# Shaping a nanobody against a Streptomyces transferase

A tryptophan sits on a helix of the target, a 4'-phosphopantetheinyl transferase family protein from Streptomyces. Its broad aromatic ring belongs to a site that also includes valines, several acidic side chains and a short loop. We follow a nanobody as a script mutates it against this site. None of these binders has been made or assayed, so every structure and outcome is a prediction.

Target sequence: MHFSVSRSADLCLLAFARAAVGVDVERWAAPEVVADVGESLHPLERAALDACPPVRRPAAFARVWTRKEAYLKGLGTGLGRAPHLDHLGISTYGARPVPGWAVSDVAAGVGYAAAVVVAERH

Starting nanobody: QVQLQESGGGLVQPGGSLRLSCAASGTTISENPMGWYRQAPGKERELVASIYSWGYTNYAESVEGRFTISRDNVKNTLYLQMNSLKPEDTAMYYCRDLNDGSWGQGTQVTVSS

Backbone model:
């Protein structure tokens, strides 16, 4: 049995699965944090975020960041994988497919984004 | 509710070393992205180092190879080891919880030539 925990402000998410799992929940970040942390994203994710109207950037950033944190937590690498190596996308219709993993957005309310990632069995 | 308290700053000669600490409460530093920022006189705050929940670390080009960010999850404390200090490193240093956005009050580092 695998589990993952994430907290942001007054929310706590806990996920359990029979396979590797990661979960993340984030409040929308201040613009300077979006800029600073966003520099670590995949180049195509950065480009999509930069093309997004400024008023929508905090939500779009939170969406891709929660997908990426959940994914990287689910991978559980001991050496720390760089967040620019994977392209999960910012689309509201869902994450880009990631081989071997199911990536799902989780509804967490206005001002939050959340995602869960579970390893696919083969 | 997140509270961050920096310490370890001081006066040091060029080439010297300092280790900054940031004791955290109201957050679990192992679960959140954490960063060290600095603000030199007349400049804006800039991110110099960050560490993420899965262990990835990132550094500003100006400090890479000289500074090391780390954490002690048992003590819930973030660290910045600063080696080969230069006068340009003189600044107020702040830790920050990058999820919550909370700042510490800062600790002064002064590198005098």
């Amino acid at each position: 049995m695998h589990f993952s925990v994430s907290r942001s402000a007054d929310l706590c998410l806990l996920a359990f699965a029979r396979a590797a799992v990661g979960v993340d929940v984030e409040r929308w970040a201040a613009p300077e944090v979006v800029a600073d942390v966003g520099e670590s994203l995949h180049p195509l994710e950065r480009a999509a975020l930069d093309a997004c109207p400024p008023v929508r950037r905090p939500a779009a950033f939170a969406r891709v960041w929660t997908r990426k944190e959940a994914y990287l937590k689910g991978l559980g690498t001991g050496l720390g994988r760089a967040p620019h190596l994977d392209h999960l996308g910012i689309s509201t219709y869902g994450a880009r497919p990631v081989p071997g993993w199911a990536v799902s957005d989780v509804a967490a309310g206005v001002g939050y984004a959340a995602a869960v990632v579970v390893a696919e069995r083969h | 509710q997140v509270q961050l308290q920096e310490s370890g700053g001081g006066l040091v000669q060029p080439g010297g070393s300092l280790r900054l600490s940031c004791a955290a409460s109201g957050t679990t530093i192992s679960e959140n992205p954490m960063g060290w920022y600095r603000q030199a006189p007349g400049k804006e705050r800039e991110l110099v180092a960050s560490i993420y929940s899965w262990g990835y670390t990132n550094y500003a080009e100006s400090v890479e190879g000289r500074f090391t960010i780390s954490r002690d999850n048992v003590k819930n404390t973030l660290y910045l080891q600063m080696n080969s200090l230069k006068p340009e490193d003189t600044a107020m240093y702040y830790c920050r919880d990058l999820n919550d956005g909370s700042w510490g009050q800062g600790t002064q580092v002064t590198v005098s030539s």

Residues are numbered sequentially along each chain, not by an antibody scheme. In the starting model, the binder's CDR2 loop lays Tyr52, Trp54 and Tyr56 across a surface running from that tryptophan, Trp65, to the target's Gly80–Pro83 loop. CDR3 reaches target Glu26, Glu32 and Val33, while framework residues Tyr37 and Leu47 meet target Asp36.

Each mutant is built from, and compared with, the best design so far, called the template.

## Across the CDR loops

Q: What happens when Tyr52Asn in CDR2 is combined with Leu98Met and Asn99Tyr in CDR3?

A: Predicted binding is reduced, and the template stays. In the template, Tyr52 rests on target Val37 and Trp65, Leu98 meets target Val33, and Asn99 hydrogen-bonds to target Glu26. The mutant cannot be placed reliably, so we cannot tell which change matters.

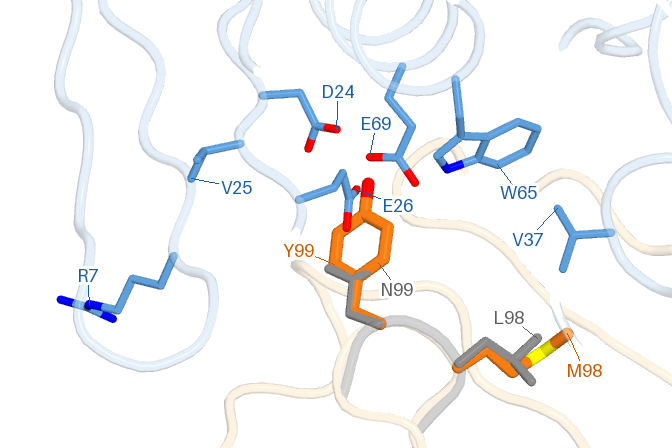
Asn99Tyr and Leu98Met are laid onto the template's pose near target Glu26, Val37 and Trp65, with old side chains gray, new ones orange and target residues blue. Dashes in these pictures mark polar contacts in a single prediction; only those that persist from model to model count as bonds in the text.

Q: What does Thr28Ile do in CDR1?

A: It leaves predicted binding essentially unchanged and is not kept. Either side chain only grazes target Arg7. Elsewhere, Arg96 stops packing against target Glu32 and Asn99 loses its bond to target Glu26, at no evident cost.

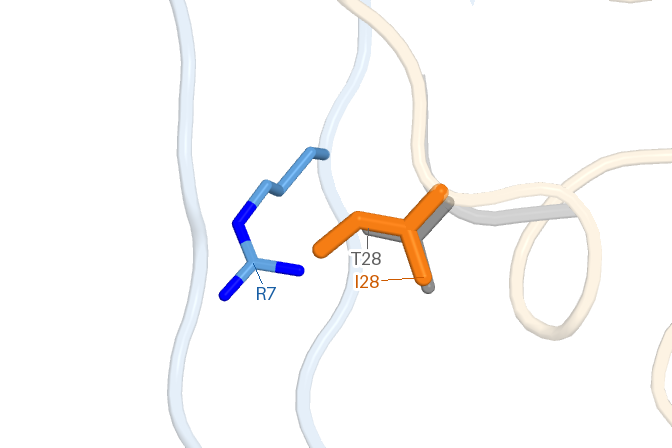
Thr28Ile is shown beside target Arg7.

Q: How do Pro33Gln, Ser53Asp and Leu98Ile, one in each CDR, fare together?

A: This mutant ranks lower and is set aside. No dependable pose emerges. The template's Ser53 hydrogen-bonds to target Glu69, so an aspartate there might be repelled, but the other mutations could also be responsible.

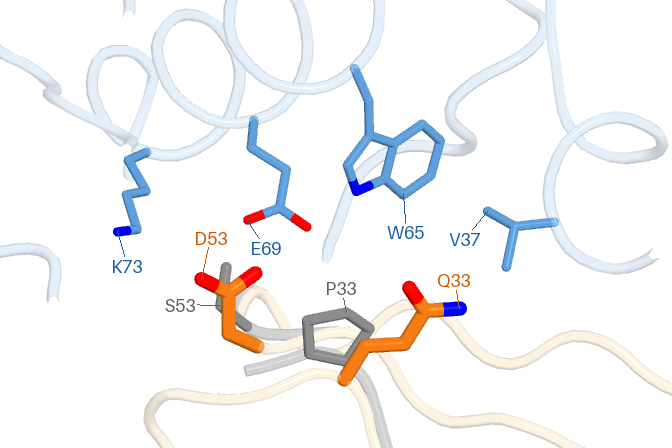
Ser53Asp and Pro33Gln appear with target Val37, Trp65, Glu69 and Lys73.

Q: What about Pro33Asn alone, in CDR1?

A: It outperforms the template by a wide margin in silico and replaces it. Proline only brushes target Trp65 and Glu69, and asparagine adds just a light touch on target Glu26. Binder Tyr52, however, gains a hydrogen bond to target Ser40 and packs against both Ser40 and target Pro83. Removing the rigid proline may let neighboring residues settle, and a polar amide may suit these acidic surroundings.

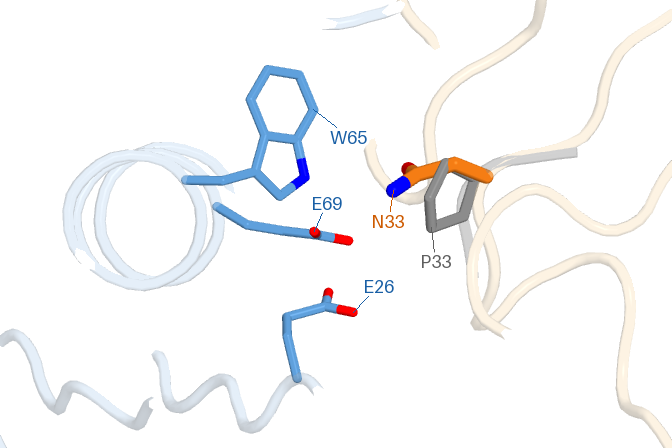
Pro33Asn is shown with target Glu26, Trp65 and Glu69.

## The target's loop and strands

Q: What follows from Tyr56Trp in CDR2 with Asn99Lys and Asp100Thr in CDR3?

A: Predicted binding is improved, and all three mutations enter the template. The larger Trp56 keeps tyrosine's contacts with the target's Gly80–Pro83 loop and extends to target Ser40, while binder Tyr52 lets go of target Ser40 and Val37.

Where Asn99 bonded only to target Glu26, the long, positive Lys99 forms salt bridges with target Asp24 and Glu26, and hydrogen bonds with the target's Ser6 and Arg7 backbone. Binder position 100 makes no lasting contact either way, though shedding its negative charge may help near an acidic site. This mutant alone cannot apportion the credit.

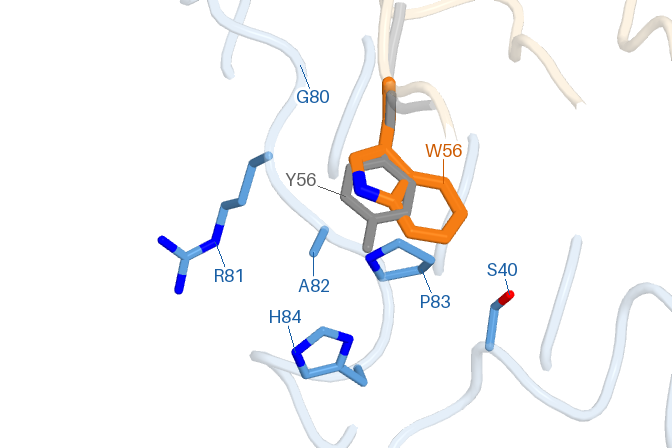
Tyr56Trp is shown with target Ser40 and residues Gly80 through His84.

## The rim of the interface

Q: How does the model respond to Asn58Ser in CDR2?

A: The mutant ranks about level, so Asn58 stays. Its faint contact with target Ser40 disappears with the shorter serine, as does the packing of Arg96 against target Glu32. Neither seems to contribute much.

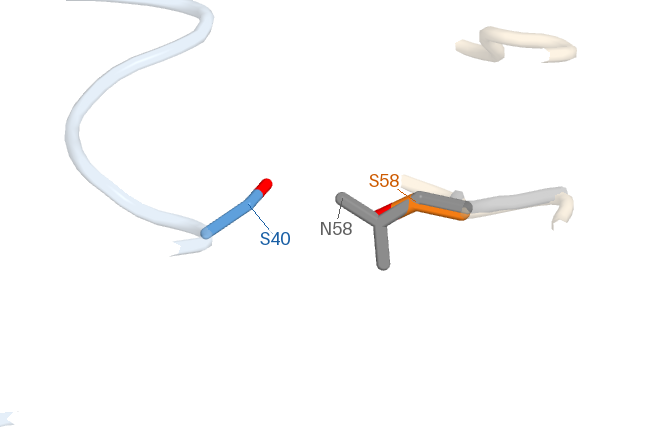
Asn58Ser is shown near target Ser40.

Q: What does Thr28Ile do on the current template?

A: Predicted binding is again about unchanged, and threonine remains. Thr28 has no stable partner here, and isoleucine merely skims target Arg7, which suggests a peripheral position.

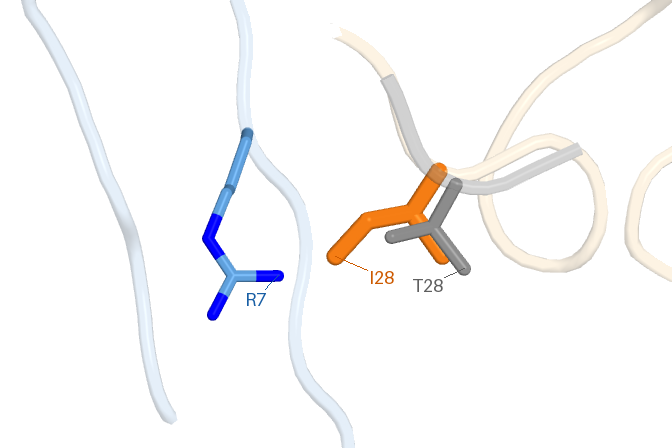
Thr28Ile appears with target Arg7.

## Around the target's Trp65

Q: What is the effect of Tyr52Arg in CDR2?

A: It is computed to be strongly unfavorable and is dropped. Tyr52 lies against target Trp65, whereas the arginine mutant finds no convincing pose. A flexible, charged chain is probably a poor substitute for that ring, even at a site rich in acids.

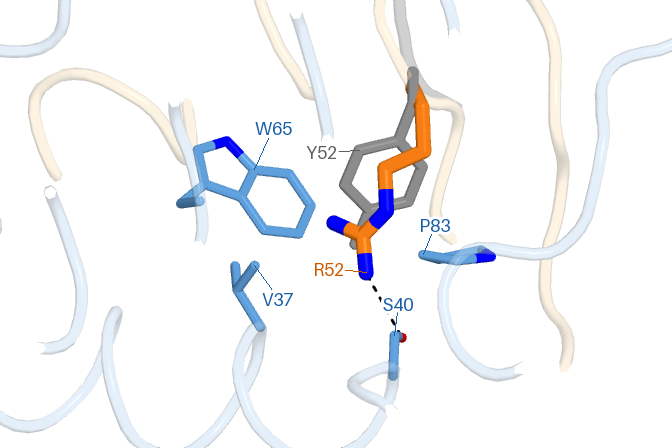
Tyr52Arg is shown among target Val37, Ser40, Trp65 and Pro83.

Q: How does the combination of Thr28Ile, Trp54Tyr and Lys99Tyr fare?

A: By the model, it is far less likely to bind, and the template stands. Trp54 normally packs against target Trp65, Glu69, Leu72, Gly80 and Pro83 and hydrogen-bonds to the target's Arg81 backbone. A smaller ring may not span that surface, and Tyr99 lacks the charge for lysine's salt bridges. These are likelier causes than Thr28Ile, which is neutral alone, but the mutant's pose is uncertain and neither is isolated.

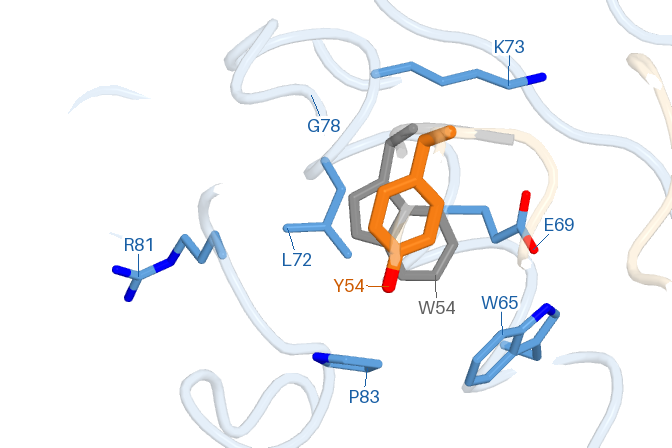
Trp54Tyr is shown with target residues including Trp65, Glu69, Leu72, Arg81 and Pro83.

Q: What happens with Asn33Lys in CDR1?

A: The mutant ranks higher and becomes the template. Asn33, which by now hydrogen-bonds to target Glu69, gives way to a lysine that lies along target Val37 and Trp65 and forms a salt bridge with target Glu26. Its hydrocarbon stem and charged tip appear to suit this mixed surface. Binder Lys99 gives up its own bridge to Glu26 but gains a hydrogen bond to the target's Val25 backbone, and Arg96 loses packing against target Glu32.

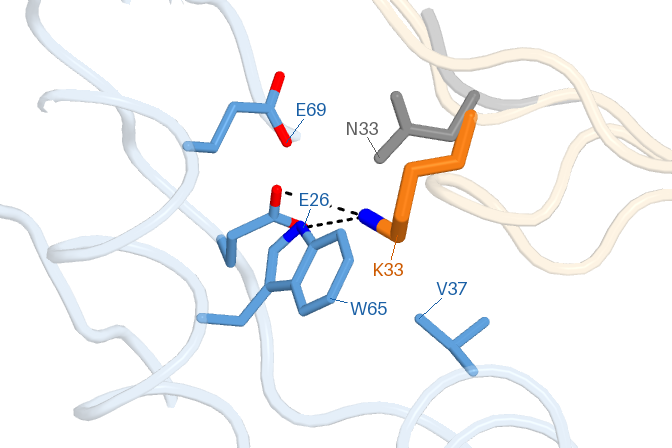
Asn33Lys is shown with target Glu26, Val37, Trp65 and Glu69.

## Along the target's helix from Glu32 to Ser40

Q: What happens with Leu98Lys in CDR3?

A: It underperforms in silico, so leucine stays. Lysine trades leucine's packing against target Val33 for contact with target Val37 and a salt bridge to target Asp36. Binder Arg96 switches its bridge from target Glu32 to Asp36, and Lys99 loses target Ser6 and Ser8. The new charge pairs apparently do not repay these losses.

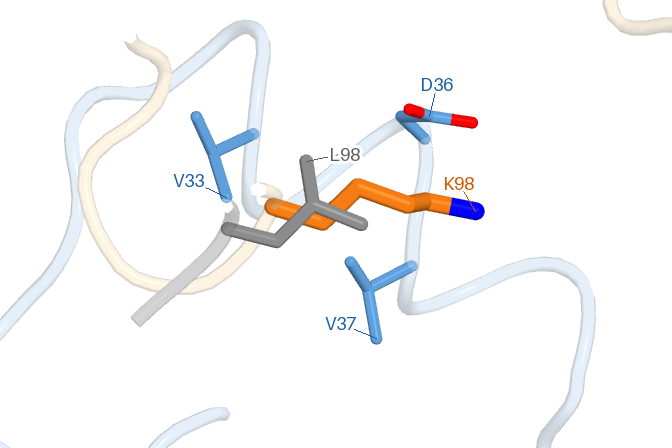
Leu98Lys is shown beside target Val33, Asp36 and Val37.

Q: What comes of Glu31Asp in CDR1, Tyr52Trp in CDR2 and Arg96Phe in CDR3?

A: Predicted binding is sharply reduced, and none is kept. Glu31 hardly reaches the target, whereas Asp31 pairs with target Arg7, and Trp52 adds contacts with target Val37, Ser40 and Pro83. Phe96 meets target Val33 but forfeits arginine's bridge to target Glu32. Lys33 also cedes its bridge with target Glu26 to Lys99, and Trp54 comes off target Trp65. Disturbing established contacts may outweigh adding new ones.

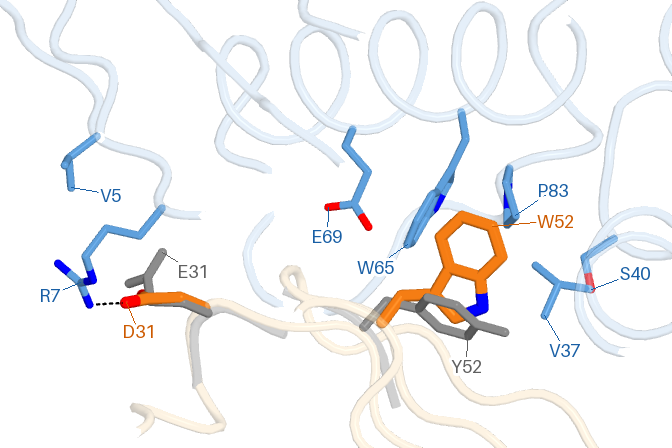
Tyr52Trp and Glu31Asp appear with target residues including Arg7, Val37, Ser40, Trp65 and Pro83.

Q: How do Tyr52Trp, Trp56Tyr and Lys99Trp perform together?

A: They rank far below the template, which is retained. Trp52 again spreads more widely, but Tyr56 falls short of target Ser40. Trp99 packs against target Glu26, Ala29, Phe61 and Trp65 and bonds to the target's Arg27 backbone, abandoning lysine's polar network on the strands. The bridges from Lys33 to target Glu26 and from Arg96 to target Glu32 also break, with Arg96 turning to target Asp36. No single mutation can be blamed from this result.

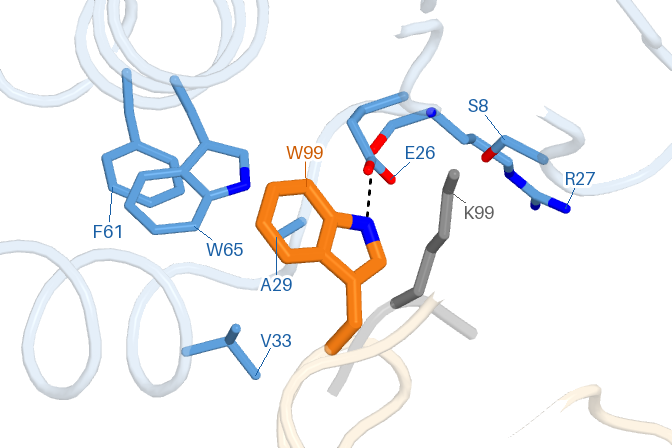
Lys99Trp is shown with target residues including Glu26, Arg27, Ala29, Phe61 and Trp65.

Q: What does Tyr52Asn do by itself?

A: It makes the nanobody much less likely to bind, by the model, and is discarded. As with arginine, no trustworthy pose results. Both outcomes suggest that the ring resting on target Trp65 matters.

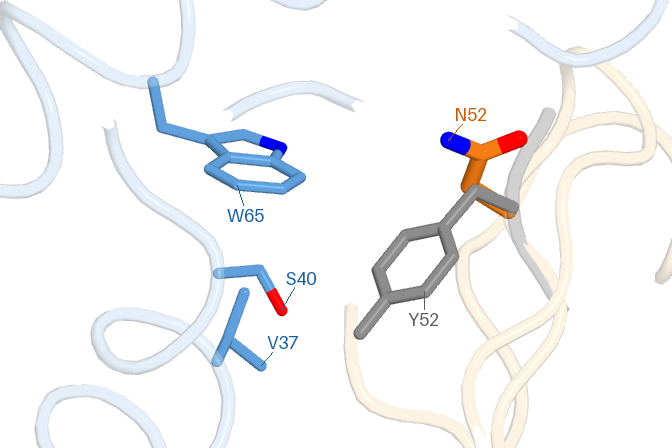
Tyr52Asn is laid onto the template's pose beside target Val37, Ser40 and Trp65.

Q: And Leu98Ile by itself?

A: The swap is computed to be highly unfavorable, and Leu98 remains. Isoleucine branches closer to the backbone and only grazes target Val33, Asp36 and Val37. Binder Lys33 loses its hold on target Glu26 and Trp65, and Tyr37 its hydrogen bond to target Asp36, although binder Tyr52 and Arg96 gain contacts. Shape seems to matter here, beyond being hydrophobic.

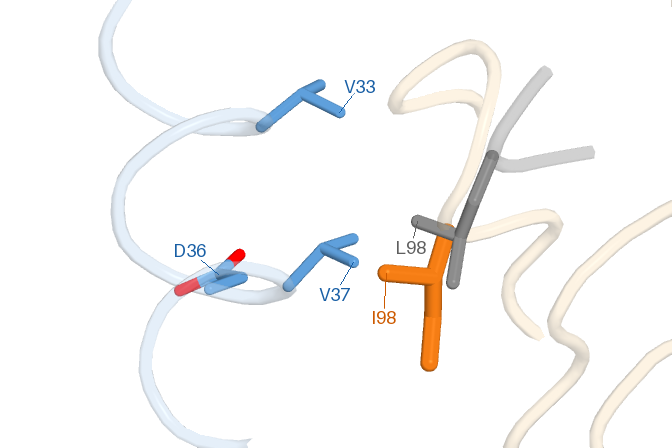
Leu98Ile is shown with target Val33, Asp36 and Val37.

## CDR2 at the target's Glu69 and loop

Q: What is the effect of Ser53Pro?

A: Predicted binding is roughly unchanged, and serine is retained. Proline replaces the hydrogen bond to target Glu69 with packing against the same residue, so that bond appears dispensable.

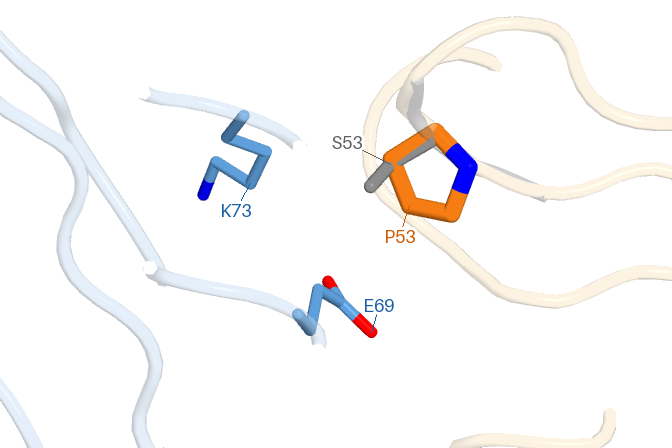
Ser53Pro is shown near target Glu69 and Lys73.

Q: How does Trp56Tyr fare alone?

A: It ranks much lower, so tryptophan stays. Tyrosine still covers the target's Gly80–Pro83 loop but misses target Ser40. Binder Tyr52 regains target Val37 and Ser40, evidently without compensating. This reversal isolates position 56 and suggests that Trp56 contributes to the earlier gain made alongside Lys99 and Thr100.

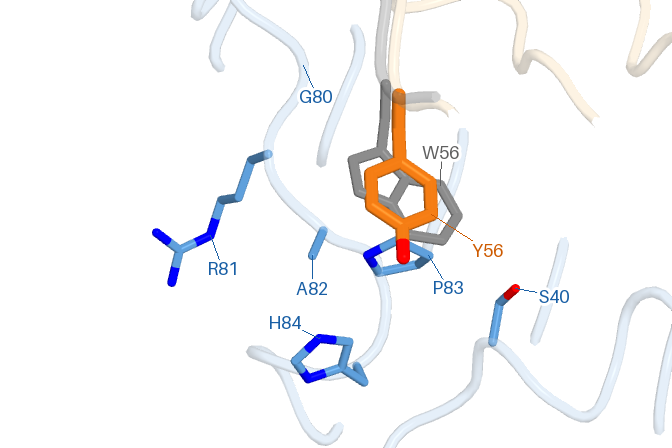
Trp56Tyr appears with target Ser40 and residues Gly80 through His84.

Q: What about Trp56Phe?

A: It underperforms heavily in silico and is not adopted. Phenylalanine likewise keeps the loop contacts and misses target Ser40, while Tyr52 picks up target Val37. Since the smaller ring falls short with or without a hydroxyl, tryptophan's reach is the likely advantage.

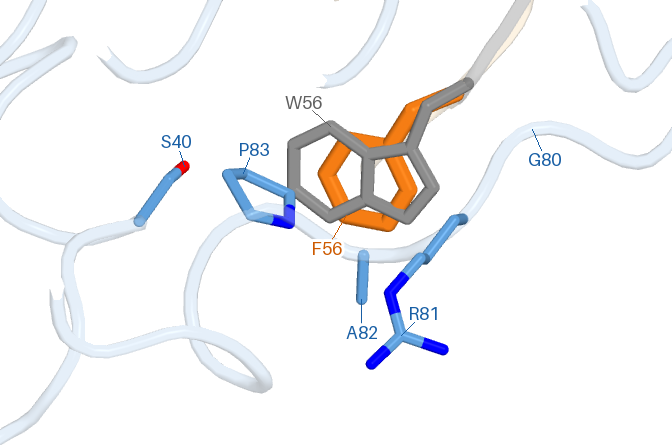
Trp56Phe is shown with target Ser40 and residues Gly80 through Pro83.

## The whole interface

The best design carries Pro33Lys (by way of asparagine), Tyr56Trp, Asn99Lys and Asp100Thr. It ranks far above the start, and its interface is predicted with confidence.

Final nanobody: QVQLQESGGGLVQPGGSLRLSCAASGTTISENKMGWYRQAPGKERELVASIYSWGWTNYAESVEGRFTISRDNVKNTLYLQMNSLKPEDTAMYYCRDLKTGSWGQGTQVTVSS

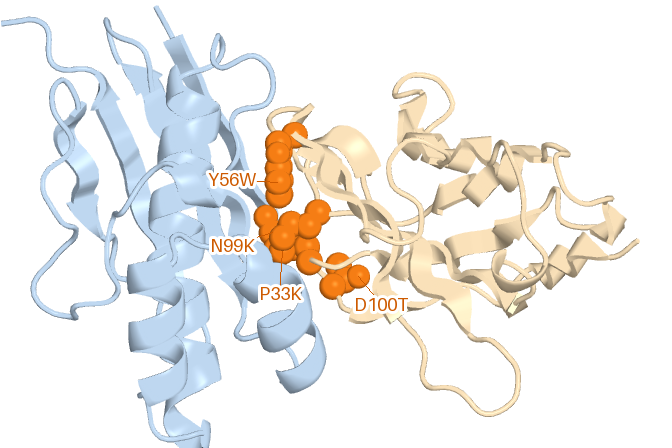
The final complex shows the target in pale blue and the binder in pale orange, with side chains that differ from the start as orange spheres.

The predictions favor an aromatic CDR2: Tyr52 against target Trp65, Trp54 between that residue and the target's loop, and Trp56 stretching from the loop to target Ser40. They also favor long, positive side chains facing the acids, with Lys33 at target Glu26, Lys99 at target Asp24 and Arg96 at target Glu32. Leu98 supplies a nonpolar fit to target Val33. The case for Trp54, Arg96 and Lys99 is less direct, since they change only in combinations, and the framework's Tyr37 and Leu47 are never varied.

Binder positions 28, 53 and 58 tolerate the single mutations tried, without predicted gain. The changes to avoid, by the model, are nonaromatic polar residues at 52, smaller rings at 56, isoleucine or lysine at 98, and probably aromatics in place of the charges at 96 and 99.